Mutating a nanobody against a P27 family phage terminase small subunit

The starting design is a 116-residue nanobody (VHH) set against a mostly helical surface of its target, a P27 family phage terminase small subunit. All structures and binding effects described here are computed, not measured.

Target sequence: MTIRKLELQLMSRIDQDDLIEVKKIKRYIQLIKLDIACDRAIKKDGSTIVIENGTQRFIKSHPAMTEKMKINAQLIALEKTFNFISEGDAPSSTPSPVEEEPTEDDLI

Starting nanobody: QLQLVESGGGLVQAGGSLRLSCTASGSVLVQGWFRQGPGKEREFVAYINVYNGSTYYADSVKGRFTISRDNAKNTLYLQMNSLKSEDTAVYYCAAVSESNPNEVVWGKGTRVTVSS

Numbering is sequential along each chain, with no antibody scheme. Binder residues Val30, Phe34, Tyr47, Ala94 and Val96 gather around target Met69, while binder Leu29, Asn49 and Tyr51 meet target Ile76 farther along the helix. Binder Glu98 forms a salt bridge with target Lys80, and binder Asn102 a hydrogen bond with target Gln74. Each step mutates the best design so far and is compared with it.

1. What is the impact of p.Val30Thr/p.Asn102Ile on binding strength? Predicted strength is about the same, so the starting design stays. Thr30, similar in shape to valine, still lies against target Met69, Asn72 and Ala73 and adds a hydrogen bond to the Met69 backbone. Ile102 gives up the hydrogen bond to target Gln74, so a gain and a loss may cancel.

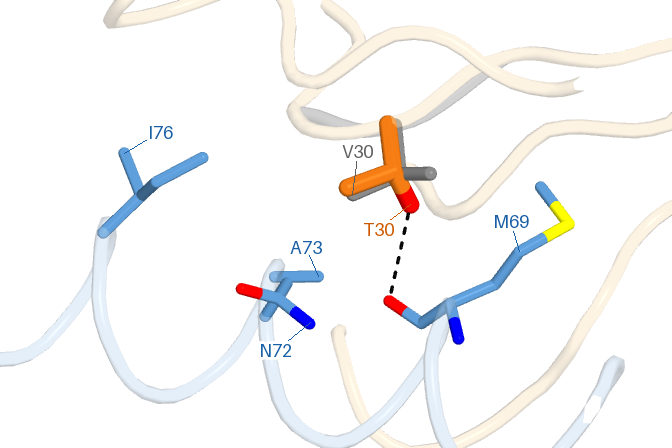
The p.Val30Thr site, with the old side chain gray, the new one orange, and target Met69, Asn72, Ala73 and Ile76 blue. These views use one predicted model apiece and draw its polar contacts as dashes; the text counts only contacts that most of the models share.

2. Is the binder improved by p.Tyr51Arg/p.Pro101Leu? It appears so in the prediction, and both mutations are carried forward. Arg51 keeps tyrosine's contact with target Ile76 and trades the one with Lys80 for a salt bridge to Glu79. Pro101 only grazes the target, whereas Leu101 settles against its Ala73, Gln74 and Ala77. The charge pair, the fuller cover of the helix, or both could be responsible.

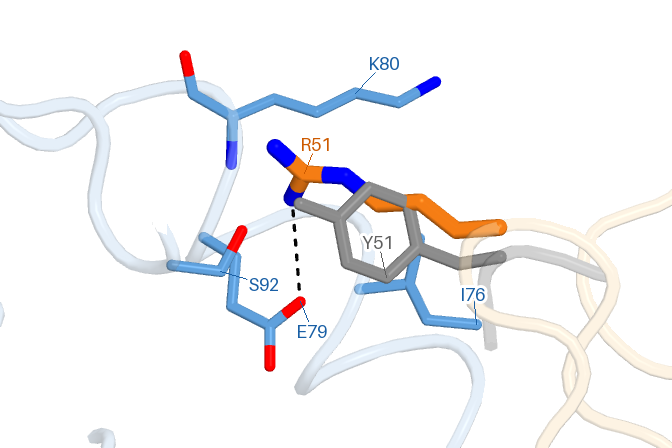
The p.Tyr51Arg site with target Ile76, Glu79 and Lys80.

3. Tighter or looser binding after p.Val30Tyr/p.Val96Trp? Far looser, as modelled, and the pair is dropped. Both valines sit against target Met69 and Ala73, in the middle of the interface. The variant cannot be placed reliably, so its contacts are unknown. Two large rings may overcrowd this area, but the step does not show what either does alone.

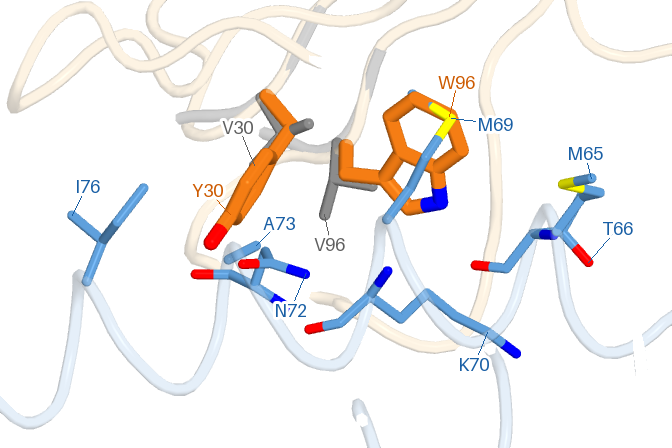
The p.Val30Tyr/p.Val96Trp variant laid onto the earlier pose, with target Met69, Lys70, Asn72 and Ala73.

4. How does p.Asn49Trp affect binding strength? Computed strength falls sharply, and Asn49 stays. Tryptophan keeps asparagine's contact with target Ile76 and also reaches target Asn72, making a hydrogen bond there. These added contacts do not explain the loss, though the bulky ring may be hard to accommodate.

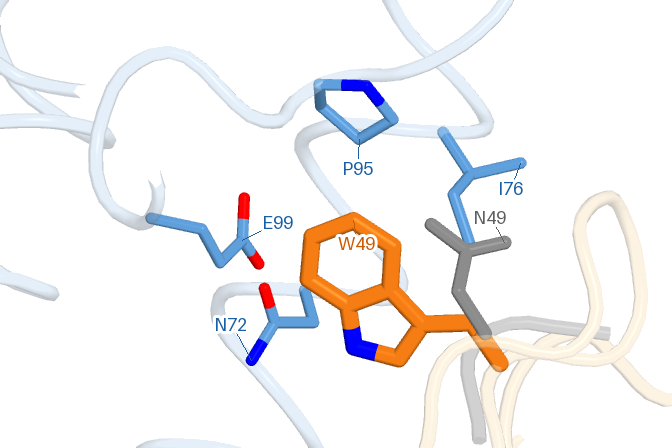
The p.Asn49Trp site with target Asn72 and Ile76.

5. Does p.Val104Asp improve the binder? It appears not; predicted binding worsens greatly, and Val104 is kept. Valine rests against target Lys70, while the variant has no dependable placement. An acid beside a lysine can look attractive, but much of lysine's side chain is hydrocarbon, and burying a charge against it is probably costly.

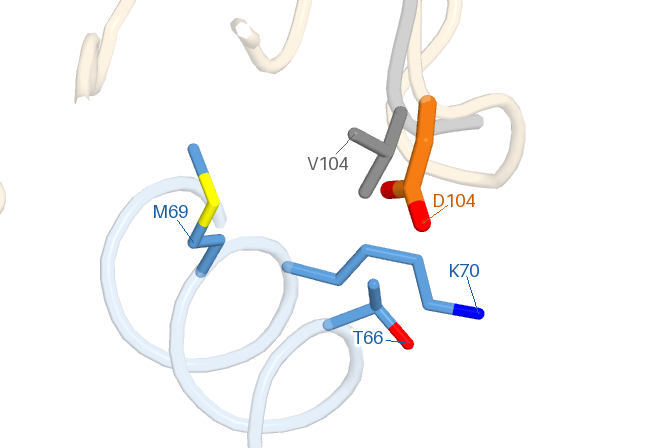
The p.Val104Asp variant overlaid on the earlier pose, with target Thr66, Met69 and Lys70.

6. Is binding tighter or looser with p.Gly32Pro? Much looser, by prediction, so Gly32 remains. Proline meets target Met69 more fully than glycine does, but binder Leu29, Phe34 and Glu41 lose contact with target Ala73, Met65 and Ile59, respectively. Proline restricts the backbone and removes its amide hydrogen, which may distort the surrounding binding surface.

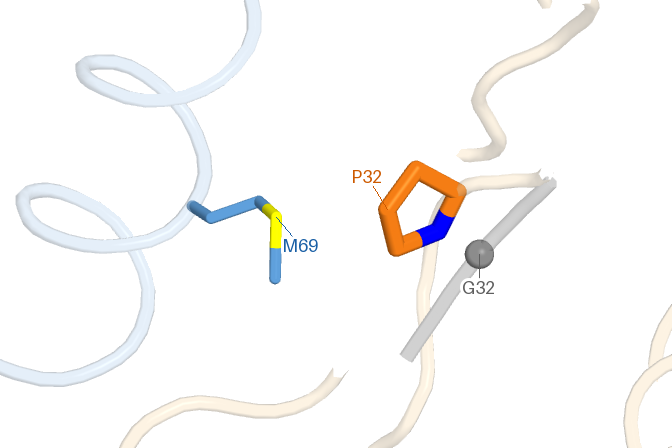
The p.Gly32Pro site with target Met69.

7. What does p.Leu29Met/p.Arg51Asn do to binding strength? Modelled strength decreases, and neither mutation is kept. Met29 retains target Ala73 and Ile76 and adds Ala77. Asn51 still touches target Ile76 but loses the salt bridge to Glu79, and the bridge from binder Glu98 to target Lys80 also disappears. Losing these charge pairs may outweigh methionine's longer reach.

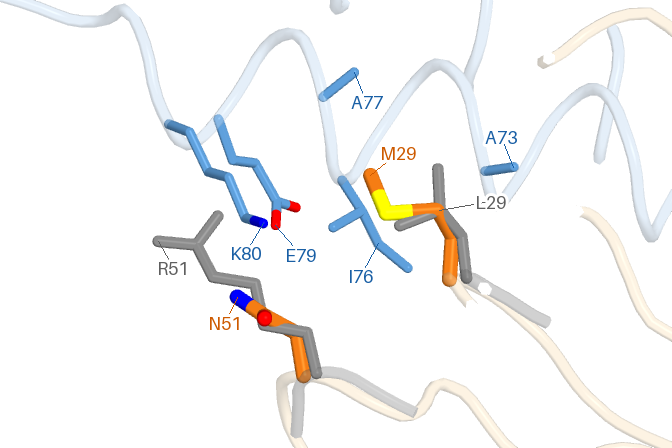
The p.Leu29Met/p.Arg51Asn sites with target Ala73, Ile76, Ala77, Glu79 and Lys80.

8. Is the binder better for p.Val30Gly/p.Asn102Glu? Apparently not; computed binding is far worse, and the pair is discarded. Glycine gives up valine's close fit against target Met69, Asn72 and Ala73, and binder Asn49 comes away from target Ile76. Binder position 102 only skims target Lys70 and Gln74 before and after. A gap at position 30 is a plausible cause, although the new charge may contribute.

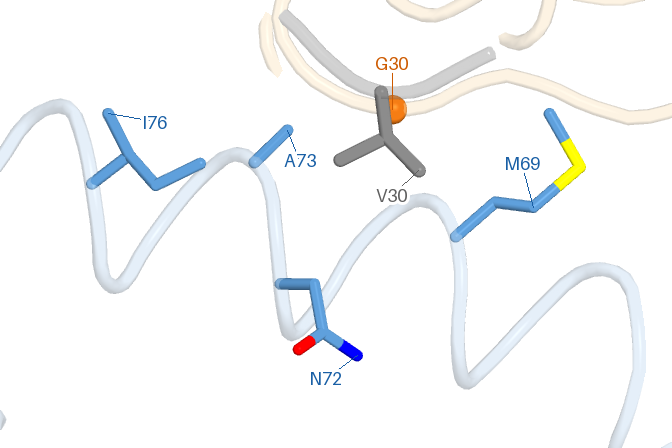
The p.Val30Gly site with target Met69, Asn72, Ala73 and Ile76.

9. Tighter or looser after p.Gln31Asn/p.Arg51Tyr? Neither, really, in the prediction, so the best design so far keeps Gln31 and Arg51. Either residue at position 31 has only a glancing contact with target Met69. The restored Tyr51 leans on target Ile76 and Lys80, with no bridge to Glu79. This suggests that the bridge is dispensable and that Leu101 may account for much of the gain in step 2.

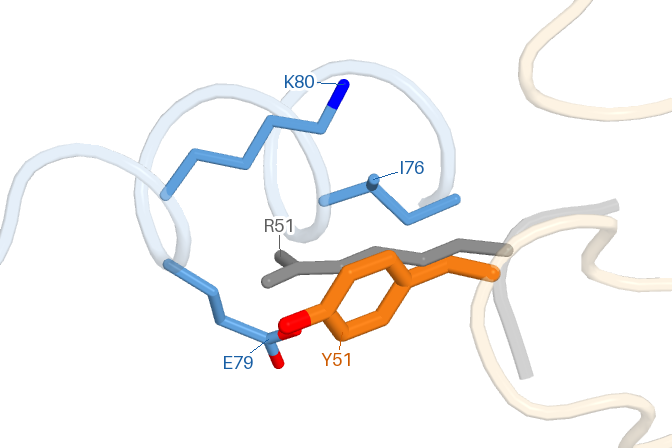
The p.Arg51Tyr site with target Ile76, Glu79 and Lys80.

10. What is the impact of p.Leu29Ile/p.Tyr47Ser? Predicted binding strength drops steeply, and both mutations are set aside. Ile29 holds target Ala73 but lets go of Ile76. Tyr47 lies along target Lys68 and Met69 and hydrogen-bonds to Asn72, whereas the short serine makes no lasting contact. Both positions cover less of the helix, so either could be responsible.

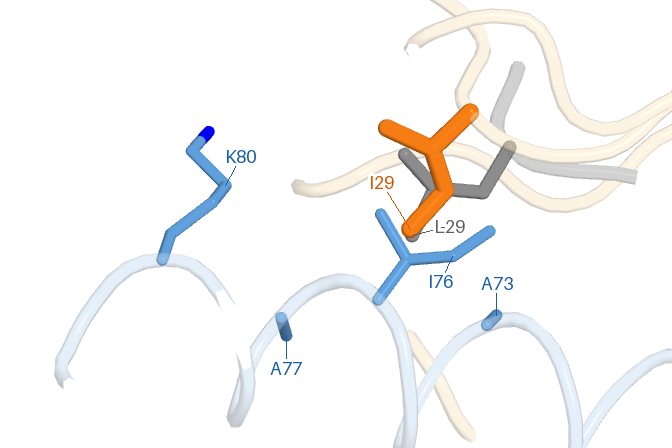
The p.Leu29Ile site with target Ala73, Ile76, Ala77 and Lys80.

11. Is the binder improved by p.Glu98Met? It appears not; modelled binding worsens, and Glu98 stays. Methionine replaces the salt bridge to target Lys80 with a nonpolar contact on target Ala77, and binder Glu41 parts from target Ile59. The charge pair seems to be worth more than the new packing.

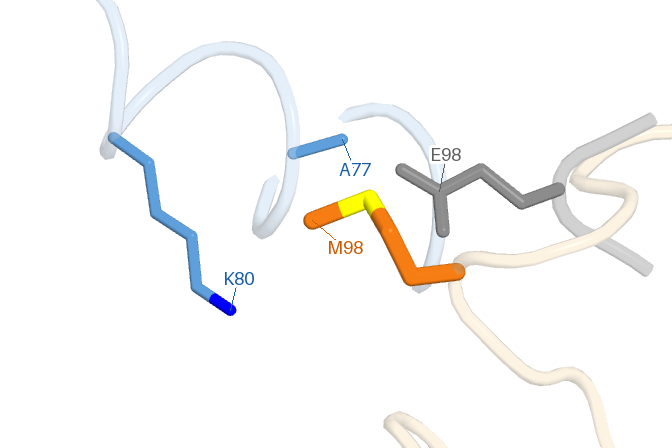
The p.Glu98Met site with target Ala77 and Lys80.

12. Does p.Asn49Tyr/p.Leu101Glu tighten or loosen binding? It is predicted to loosen it greatly, and is not adopted. Beforehand, Asn49 touches target Ile76 and Leu101 covers target Ala73, Gln74 and Ala77; afterward, no trustworthy arrangement emerges. A ring at position 49 recalls step 4, and glutamate seems a poor partner for two alanines, but the effects cannot be separated.

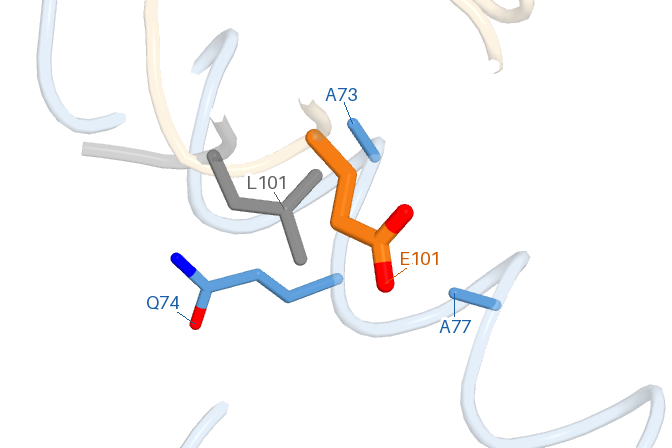
The p.Leu101Glu site with target Ala73, Gln74 and Ala77.

13. How does binding strength respond to p.Glu98Trp? It decreases greatly in the calculation, so Glu98 is retained. Tryptophan lies against target Ala77 and Lys80 but cannot form the salt bridge, and binder Phe34 loses target Met65. Together with step 11, this suggests that the site favors a negative charge over hydrophobic bulk.

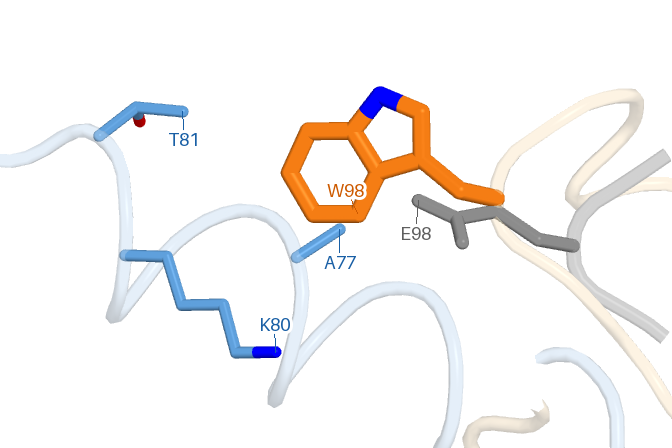
The p.Glu98Trp site with target Ala77, Lys80 and Thr81.

14. Does p.Val30Tyr improve the binder? It appears so; predicted binding strengthens, and this becomes the best design so far. Tyrosine meets the same target residues as valine, Met69, Asn72 and Ala73, and probably fills the space more completely. Binder Leu29 gains target Ala77, binder Arg51 gains target Lys80, and binder Tyr47 moves its hydrogen bond from target Asn72 to the Met65 backbone. The loss in step 3 therefore points to Trp96, alone or combined with Tyr30.

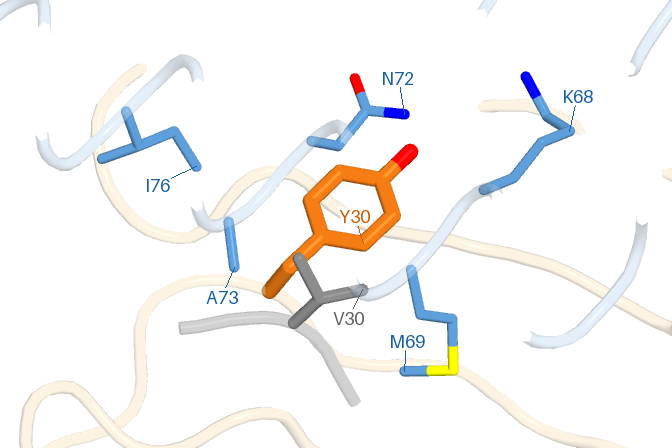
The p.Val30Tyr site with target Lys68, Met69, Asn72, Ala73 and Ile76.

15. Tighter or looser binding after p.Leu29Tyr/p.Gln31Lys? Far looser, as computed, and neither mutation is taken up. Leu29 fits against target Ala73, Ile76 and Ala77, while Gln31 just brushes target Met69. The variant's position on the target is uncertain. A rigid ring may not fit leucine's space, though the added positive charge could also matter.

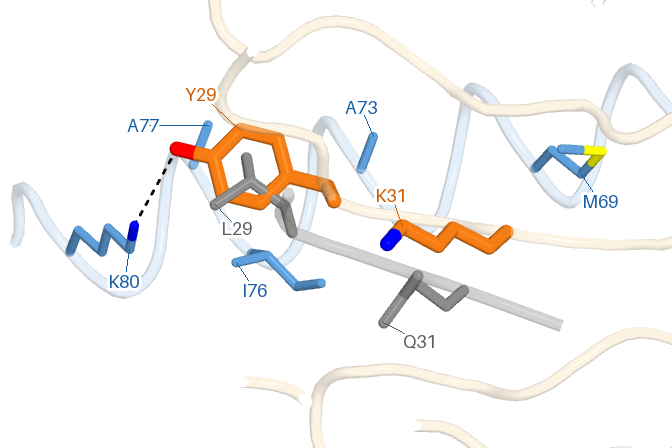
The p.Leu29Tyr/p.Gln31Lys sites with target Met69, Ala73, Ile76, Ala77 and Lys80.

16. What effect does p.Tyr47Asp have on binding strength? Predicted strength falls a long way, and Tyr47 stays. Tyrosine rests on target Lys68 and Met69 and hydrogen-bonds to the Met65 backbone, whereas the variant finds no convincing fit. Aspartate is probably too short and polar to replace the ring and, as in step 5, a nearby lysine does not rescue it.

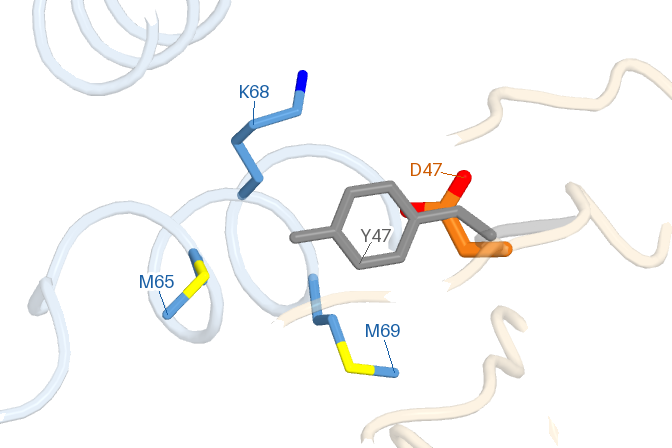
The p.Tyr47Asp variant laid onto the earlier pose, with target Met65, Lys68 and Met69.

17. Is the binder improved by p.Tyr30Gln/p.Leu101Phe? It appears not; modelled binding is much worse, and the pair is dropped. Gln30 still meets target Met69, Asn72 and Ala73, and Phe101 still meets target Ala73, Gln74 and Ala77. Elsewhere contacts come and go: binder Phe44 and Asn49 gain hydrogen bonds, while binder Leu29, Phe34 and Glu41 lose some packing. The contacts give no clear reason for so large a loss.

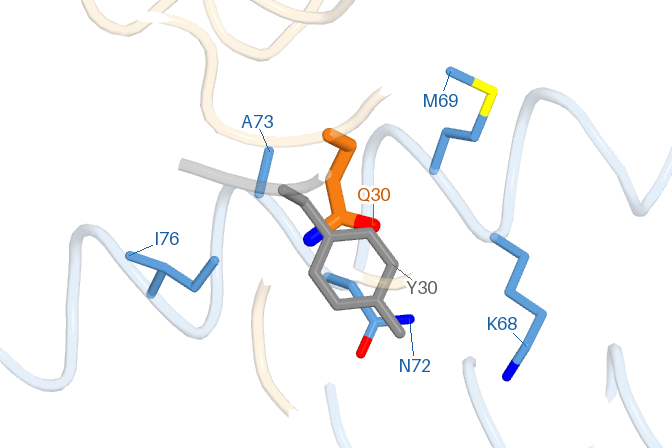
The p.Tyr30Gln site with target Lys68, Met69, Asn72, Ala73 and Ile76.

18. Is binding tighter or looser with p.Tyr30Arg/p.Asn49Asp? Much looser, by prediction, so the best design so far stands. Tyr30 covers target Met69, Asn72 and Ala73, and Asn49 touches target Ile76, but the variant cannot be positioned with any certainty. Both mutations bring charge to a largely nonpolar patch, where shedding water is likely to be costly.

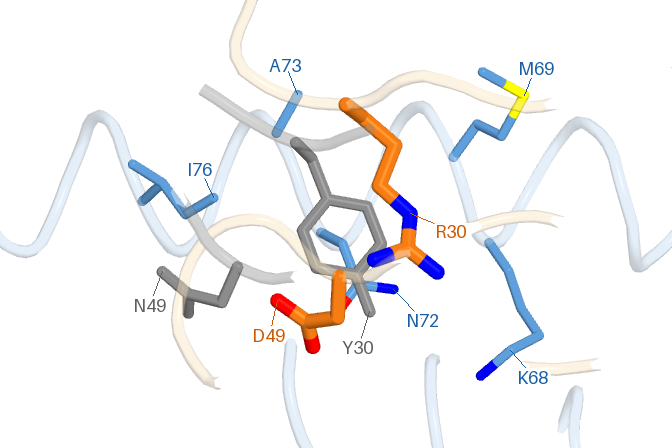
The p.Tyr30Arg/p.Asn49Asp sites with target Lys68, Met69, Asn72, Ala73 and Ile76.

The best design overall comes from step 14 and carries p.Val30Tyr/p.Tyr51Arg/p.Pro101Leu. It is predicted to bind far better than the start, and its interface is modelled with confidence.

Final nanobody: QLQLVESGGGLVQAGGSLRLSCTASGSVLYQGWFRQGPGKEREFVAYINVRNGSTYYADSVKGRFTISRDNAKNTLYLQMNSLKSEDTAVYYCAAVSESNLNEVVWGKGTRVTVSS

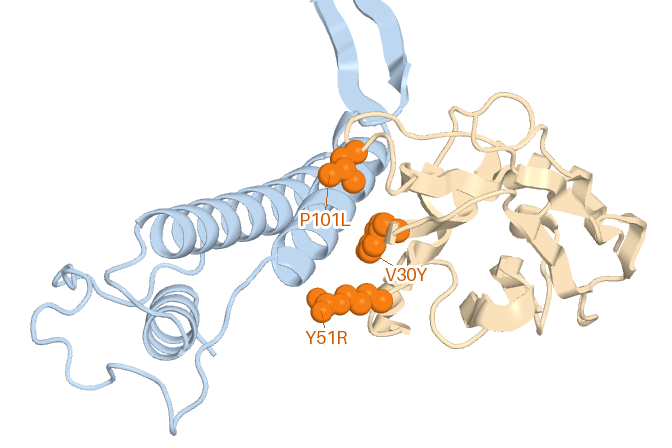
The whole final complex, with the target pale blue, the binder pale orange, and binder Tyr30, Arg51 and Leu101 as orange spheres.

What does this target want from a binder? The predictions favor close, mostly nonpolar cover of its helix from Met65 to Ala77. Around target Met69 and Ala73, that means tyrosines at binder positions 30 and 47 and compact valines at 96 and 104, supported by binder Phe34, Phe44, Ala94 and Trp106, which no step alters. Toward target Ala77, leucines at binder positions 29 and 101 fare best, though the evidence comes from paired mutations. Charge suits the edge of the site: binder position 98 favors glutamate opposite target Lys80, while position 51 appears to accept arginine or tyrosine, both long enough to reach past target Ile76.

The predictions argue against aspartate at binder positions 47 and 104, proline at 32, tryptophan at 49 and hydrophobic replacements at 98. Less directly, they also disfavor tryptophan at 96, glutamate at 101, and glycine, glutamine or arginine at 30. Extra contacts alone are a poor guide, since a larger side chain seems to help only where its shape and polarity match the surface it covers.